The target is a MerR-family transcriptional regulator from Pseudomonadota, possibly a single domain of it. A 119-residue nanobody is modelled against a largely helical site that mixes hydrophobic, polar and charged side chains. All structures and outcomes here are predictions, not experimental results.

Target sequence: MKLLDISVFSELSGVSPSILRYYEEIGLIHSVARKELRLQFDTQVTTQHALISLGKMAGFSLEKIKGMLAKDGTPQ

Starting binder: QVQLAETGGGLVQPGGARTLSCAASESITSFRAMGWYRQAPGKPRELVAEISDTGITYYGDSLKGRFTISRDNAANTVNLQMNNLAPEDTALYYCNAVRIIRGEITIYWGQGTQVTVSS

Co-folded model of the target and the binder:
Amino acid sequence: MKLLDISVFSELSGVSPSILRYYEEIGLIHSVARKELRLQFDTQVTTQHALISLGKMAGFSLEKIKGMLAKDGTPQ
Amino acid sequence: QVQLAETGGGLVQPGGARTLSCAASESITSFRAMGWYRQAPGKPRELVAEISDTGITYYGDSLKGRFTISRDNAANTVNLQMNNLAPEDTALYYCNAVRIIRGEITIYWGQGTQVTVSS
């Protein structure tokens, strides 16, 4: 499994690391490991971020987007 | 609204050092994070460093080991210590701050301070 460090994910997504950490805290995205307190993600997180961006463009709140993603029913 | 003011820019020789400071019009303890970004001519803006309200720091991939971000609550500033500067560090450096209240994310930006590395 390839790991994507939060700082690399931040550069790829254009979203600050602290916002990404907030997304993880509220369950909008899911980390798979930690390296010295730094969140590590599966590379599929870029798809999750694309869905978040699409939902925001559609006018949905972060809470609504979280509910929509959670309907897949798969815990991380 | 929230105002961010960068200071410390200017001309510096290769191998030199410089400290940038970002002062906020409100207490910096009210922000989830503050950070520094930079933009060189013809390039996209990139993360330099960020420090969270709990002291966790992040650095851009190309800057490891040369730059240090710190928070000074007494001075109400976030500072960027830059060491061993090279011409590729020439850029407009921006301070930003992130506020998160009840799921509402707001990002504030300063006007930027120019750092120019040349002999």

Numbering runs sequentially along each chain, not by an antibody scheme. Initially, the binder's CDR1 reaches target Y22 and E25, CDR2 meets I6 and S16 to S18, and CDR3 covers I19 and Y22. Each design is made from, and compared with, the best so far, called the reference.

## Design 1, in CDR2

Does the binder lose or gain affinity with E50T? It is predicted to lose a great deal. Binder E50 rests on target P17 and hydrogen-bonds to S16 and S18, including the S18 backbone. The variant cannot be placed reliably, but threonine is probably too short to keep these bonds.

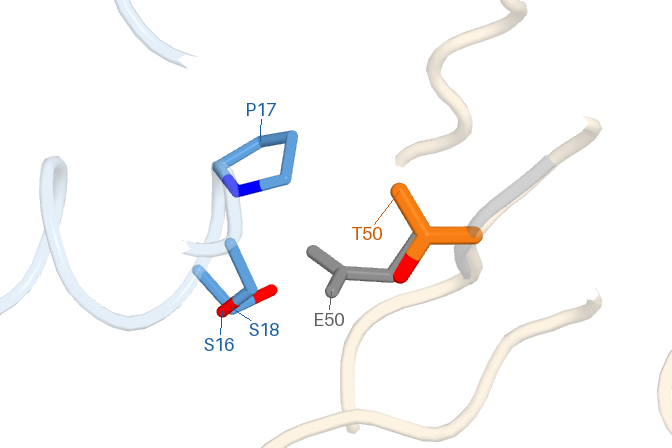
E50T laid onto the earlier pose, with the old side chain gray, the new one orange, and target S16, P17 and S18 blue. These views use one predicted model apiece and draw its polar contacts as dashes; the discussion ignores those that don't recur across predictions.

## Design 2, in CDR2 and CDR3

Weaker or stronger: the binder with Y58E and I100Y? Weaker, by prediction. In the reference, binder Y58 lies against target I6 and P17, and binder I100 against target Y22. Glutamate may suit a nonpolar patch poorly, and tyrosine may crowd Y22, but the new pose is uncertain and neither replacement is isolated.

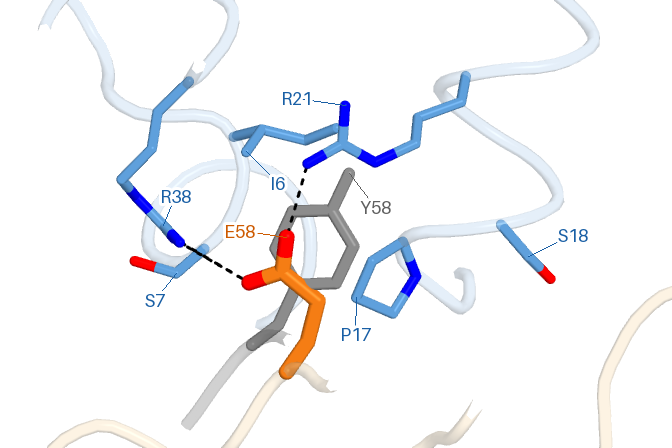
Y58E near target I6, P17, R21 and R38.

## Design 3, in CDR1 and CDR2

What is the expected effect of A33G with I56L? The pair should enhance binding, and it enters the reference. Binder position 33 only grazes target S18 either way. At 56, isoleucine brushes target R21, whereas leucine settles against L37, perhaps because its different branching fits better. Binder R32 and V98 also gain contact with target S18, although E50 loses its bond to target S16 and R32 nears the like-charged target R21. Either replacement could be responsible.

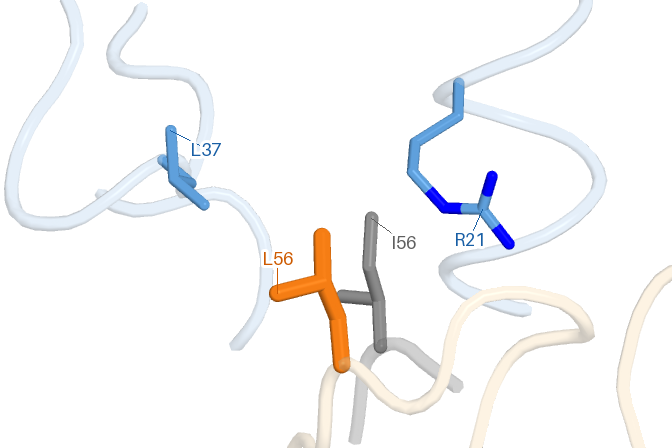
I56L with target R21 and L37.

## Design 4, in CDR3

What does I105W do to the interaction? It tightens it in the model and is carried forward. Binder I105 touches target I19 and Y22. Tryptophan keeps I19 and trades Y22 for Y23, adding a hydrogen bond that isoleucine's side chain cannot make. Next door, binder E104 gains a salt bridge to target K56, contact with S61 and a bond to the L62 backbone. This wider footprint plausibly outweighs some packing lost at binder R32 and I107.

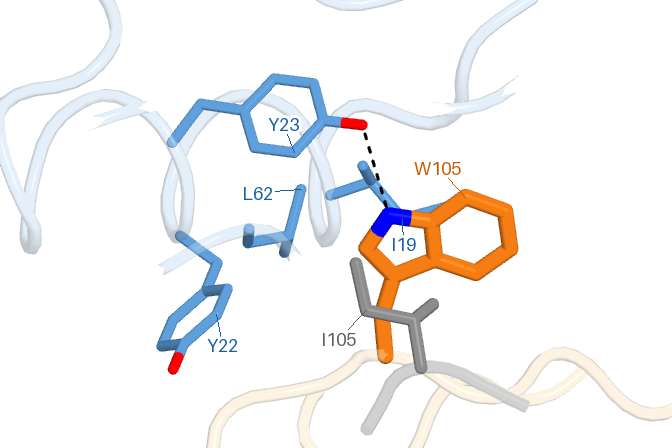
I105W among target I19, Y22, Y23 and L62.

## Design 5, in CDR2

Is the design with S52N and Y58M predicted to be the better binder? No, it is predicted far worse, with no dependable pose. Binder S52 scarcely meets target R21, but Y58 now contacts target I6, P17, R21 and R38 and hydrogen-bonds to R21. Losing its ring and hydroxyl is a likely cost, though the asparagine may contribute.

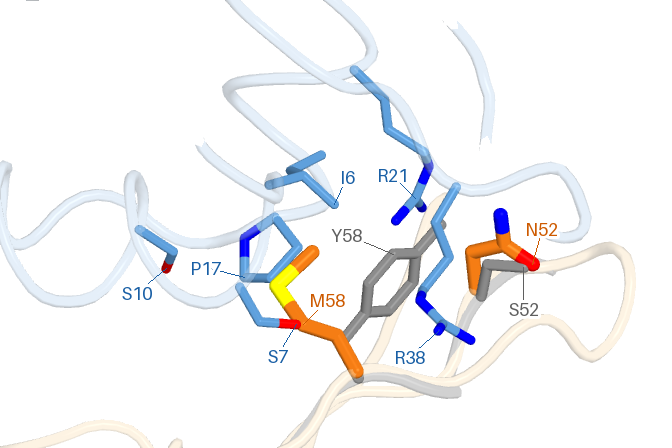
S52N and Y58M laid onto the earlier pose, near target I6, P17, R21 and R38.

## Design 6, in CDR3

Is binding impaired by I100L? Yes, predicted binding falls. Both side chains rest on target Y22, so that contact does not explain the result. Elsewhere, amid some gains, binder E50 loses its salt bridge to target R21 and binder Y58 its packing there, suggesting that the altered branching disturbs the wider fit.

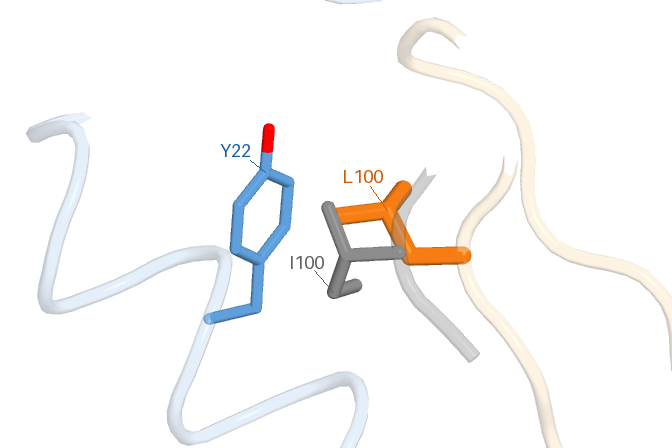
I100L beside target Y22.

## Design 7, in CDR1 and CDR2

Can you tell whether G33L with Y58D loses or gains affinity? Computed affinity drops sharply, and no reliable pose emerges. Leucine adds bulk where binder G33 skims target S18, while aspartate puts a short, charged group where Y58 covers target I6 and P17. Either could be harmful.

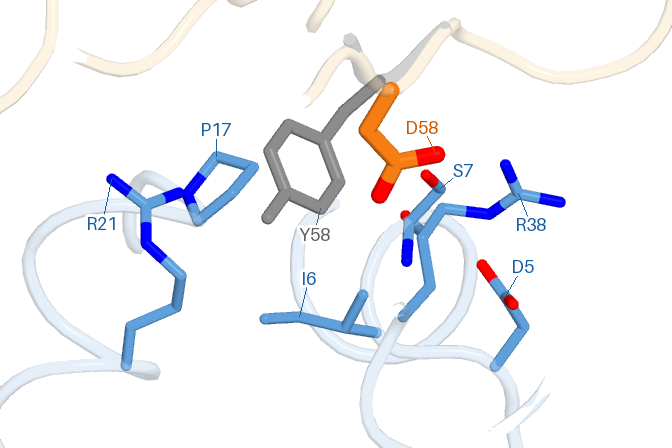
Y58D laid onto the earlier pose, near target D5, I6, P17, R21 and R38.

## Design 8, in CDR3

Weaker or stronger with V98T and E104S? Much weaker, as modelled, and the pose shifts. Binder T98 keeps valine's contact with target S18 but loses I19. Binder S104 gives up target K56, S61 and L62 and merely brushes Y22. Lost hydrophobic packing and lost charge pairing may both matter.

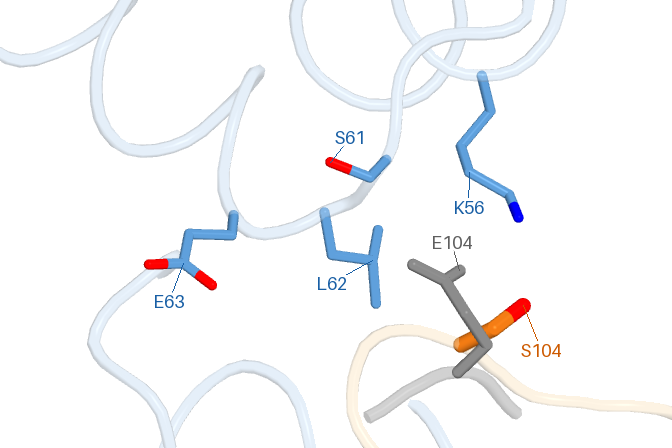
E104S with target K56, S61, L62 and E63.

## Design 9, in CDR1 and CDR2

What effect would you expect from R32N with Y58F? They are expected to diminish binding greatly. Binder R32 forms a salt bridge with target E25 and bonds through its own backbone to target R21; asparagine does neither. Phenylalanine at 58 still meets target I6, P17 and R21, but loses R38 and, lacking a hydroxyl, the hydrogen bond to R21. The blame cannot be divided between them.

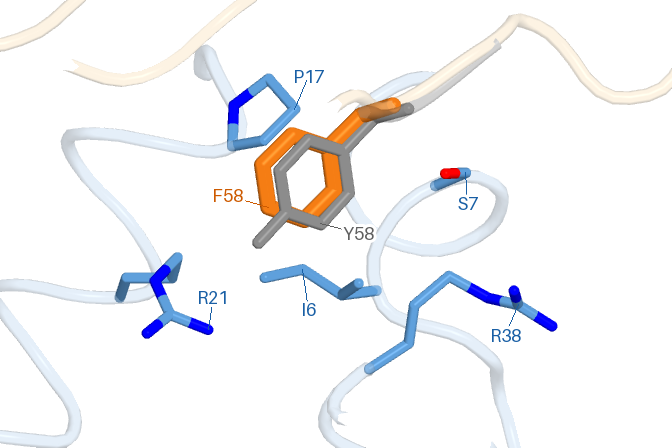
Y58F near target I6, P17, R21 and R38.

## Design 10, in CDR1

What does R32S alone do to the interaction? It loosens it in the prediction. Serine hardly reaches target S18 and loses the links to R21 and E25, while binder G103 loses its backbone bond to target Y22. A short side chain seems unable to span the gap to E25.

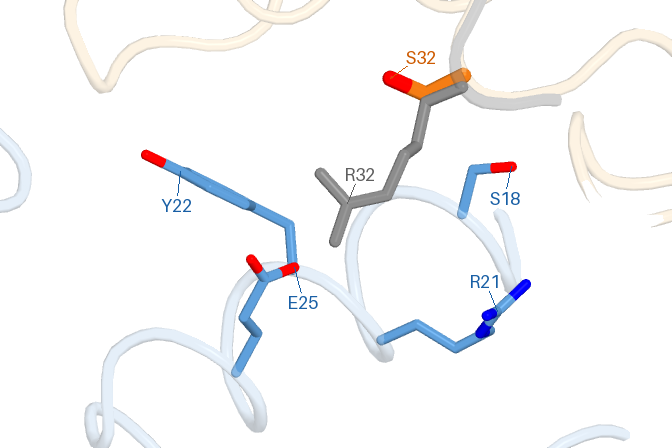
R32S with target S18, R21, Y22 and E25.

## Design 11, in CDR3

Is the I100M design the better binder? No, it is predicted worse. Methionine still lies on target Y22, but binder E50 and Y58 lose their polar links to target R21. As with leucine, the losses appear at a distance, hinting that isoleucine's stiffer, beta-branched shape helps seat the binder.

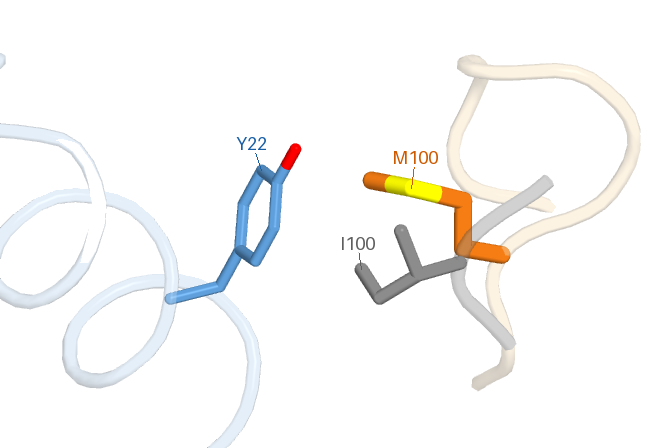
I100M beside target Y22.

## Design 12, in CDR1 and CDR2

Is binding impaired by R32Y with S52D? Not at all: it is predicted to improve, and this becomes the reference. Binder Y32 lies against target S18, R21 and Y22 and hydrogen-bonds to R21 and E25, in place of arginine's salt bridge. Where serine only grazes target R21, binder D52 forms a salt bridge, and neighbouring D53 joins it, while binder E50 and Y58 let go of R21. Acidic partners close to this arginine plausibly help, but this design cannot separate the two replacements.

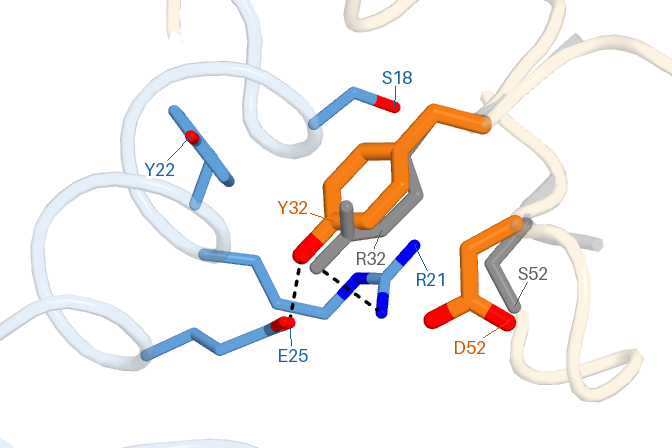
R32Y and S52D with target S18, R21, Y22 and E25.

## Design 13, in CDR2

Does T57D lose or gain affinity? Neither, by prediction, so the reference stands. Binder position 57 keeps its backbone hydrogen bond to target R38, and aspartate adds a salt bridge to it. The cost of drawing both charges away from water may cancel the benefit.

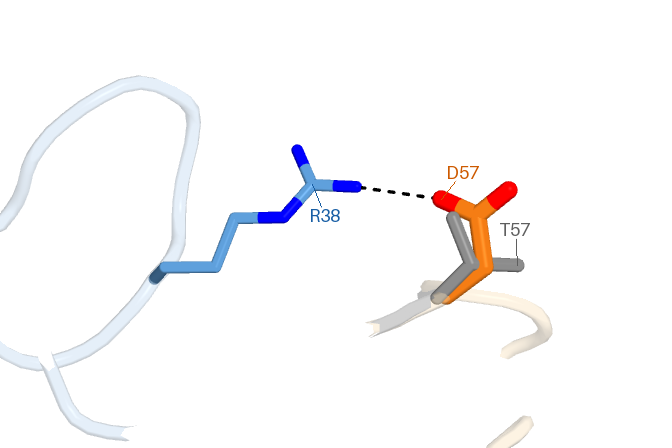
T57D beside target R38.

## Design 14, in CDR2

Weaker or stronger: the binder with T54S? Neither, in the model, and T54 stays. Neither residue holds a lasting contact with the target, so removing a methyl group probably matters little.

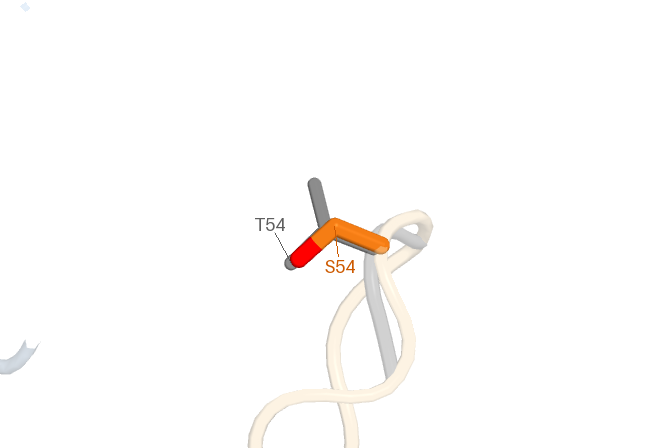
T54S, with no target residue close enough to draw.

## Design 15, in CDR3

How should I101R affect binding? It is expected to have essentially no effect, and I101 stays. Despite lying next to binder I100, this position makes no consistent target contact with either side chain, which may explain why it tolerates a charge.

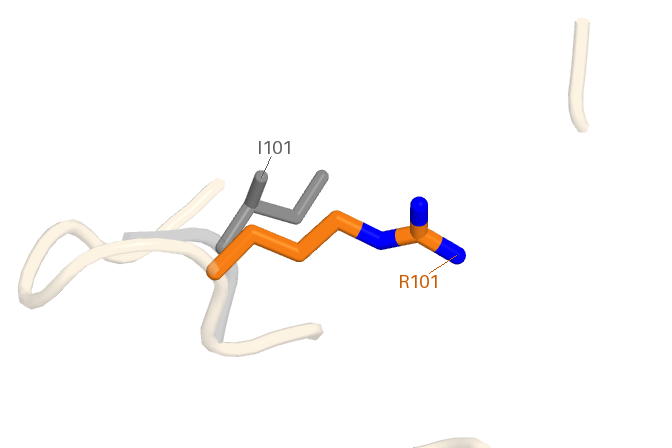
I101R, with no target residue near enough to show.

## Design 16, in CDR1

What does Y32R do to the interaction? Nothing notable: the predicted interaction holds, and the reference keeps Y32. Arginine gives up the ring's packing and sits near the like-charged target R21, but restores the salt bridge to target E25. Since binder D52 remains, this suggests that S52D supplies much of the gain in design 12.

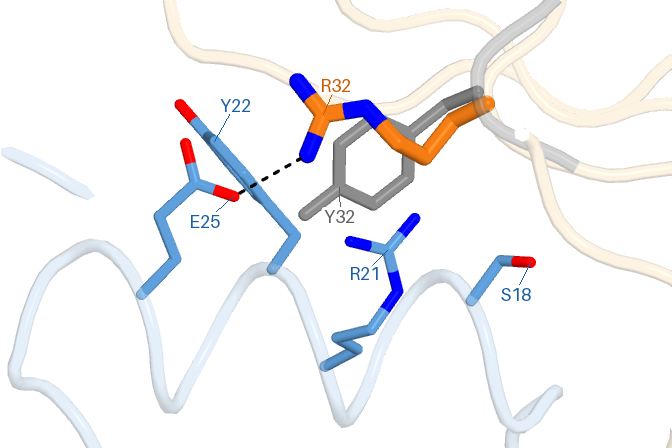
Y32R with target S18, R21, Y22 and E25.

## What this target wants

The overall best is design 12, which carries R32Y, A33G, S52D, I56L and I105W. It is predicted to bind far better than the start, with moderate confidence in the modelled interface.

Final binder: QVQLAETGGGLVQPGGARTLSCAASESITSFYGMGWYRQAPGKPRELVAEIDDTGLTYYGDSLKGRFTISRDNAANTVNLQMNNLAPEDTALYYCNAVRIIRGEWTIYWGQGTQVTVSS

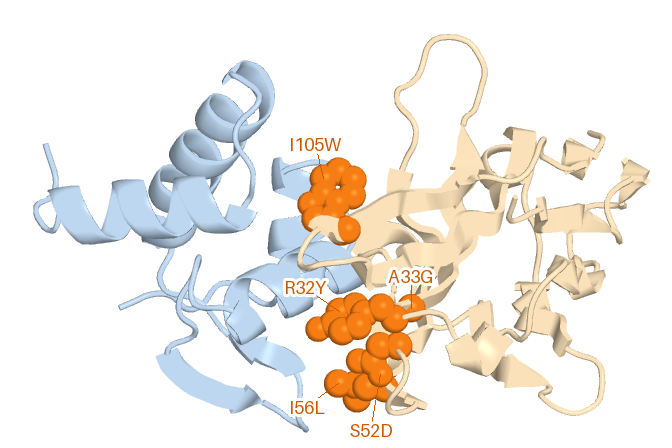
The final complex, with the target pale blue, the binder pale orange and side chains that differ from the start as orange spheres.

In CDR2, the predictions favor acidic residues at binder positions 50, 52 and 53, facing target S18 and R21. They also favor Y58 over target I6 and P17, and L56 against target L37, although these two change only in paired designs. In CDR1, position 32 appears to need the reach of tyrosine or arginine to engage target E25, with a small residue at 33.

In CDR3, they favor isoleucine at 100 against target Y22 and tryptophan at 105 against target I19 and Y23. Binder V98 on target I19 and E104 opposite target K56 are best kept, since replacing them together is costly.

The predictions argue against short side chains at binder positions 32 and 50, and against even conservative replacements at 100. They offer no reward for the replacements tried at 54 and 101, or for an extra salt bridge at 57.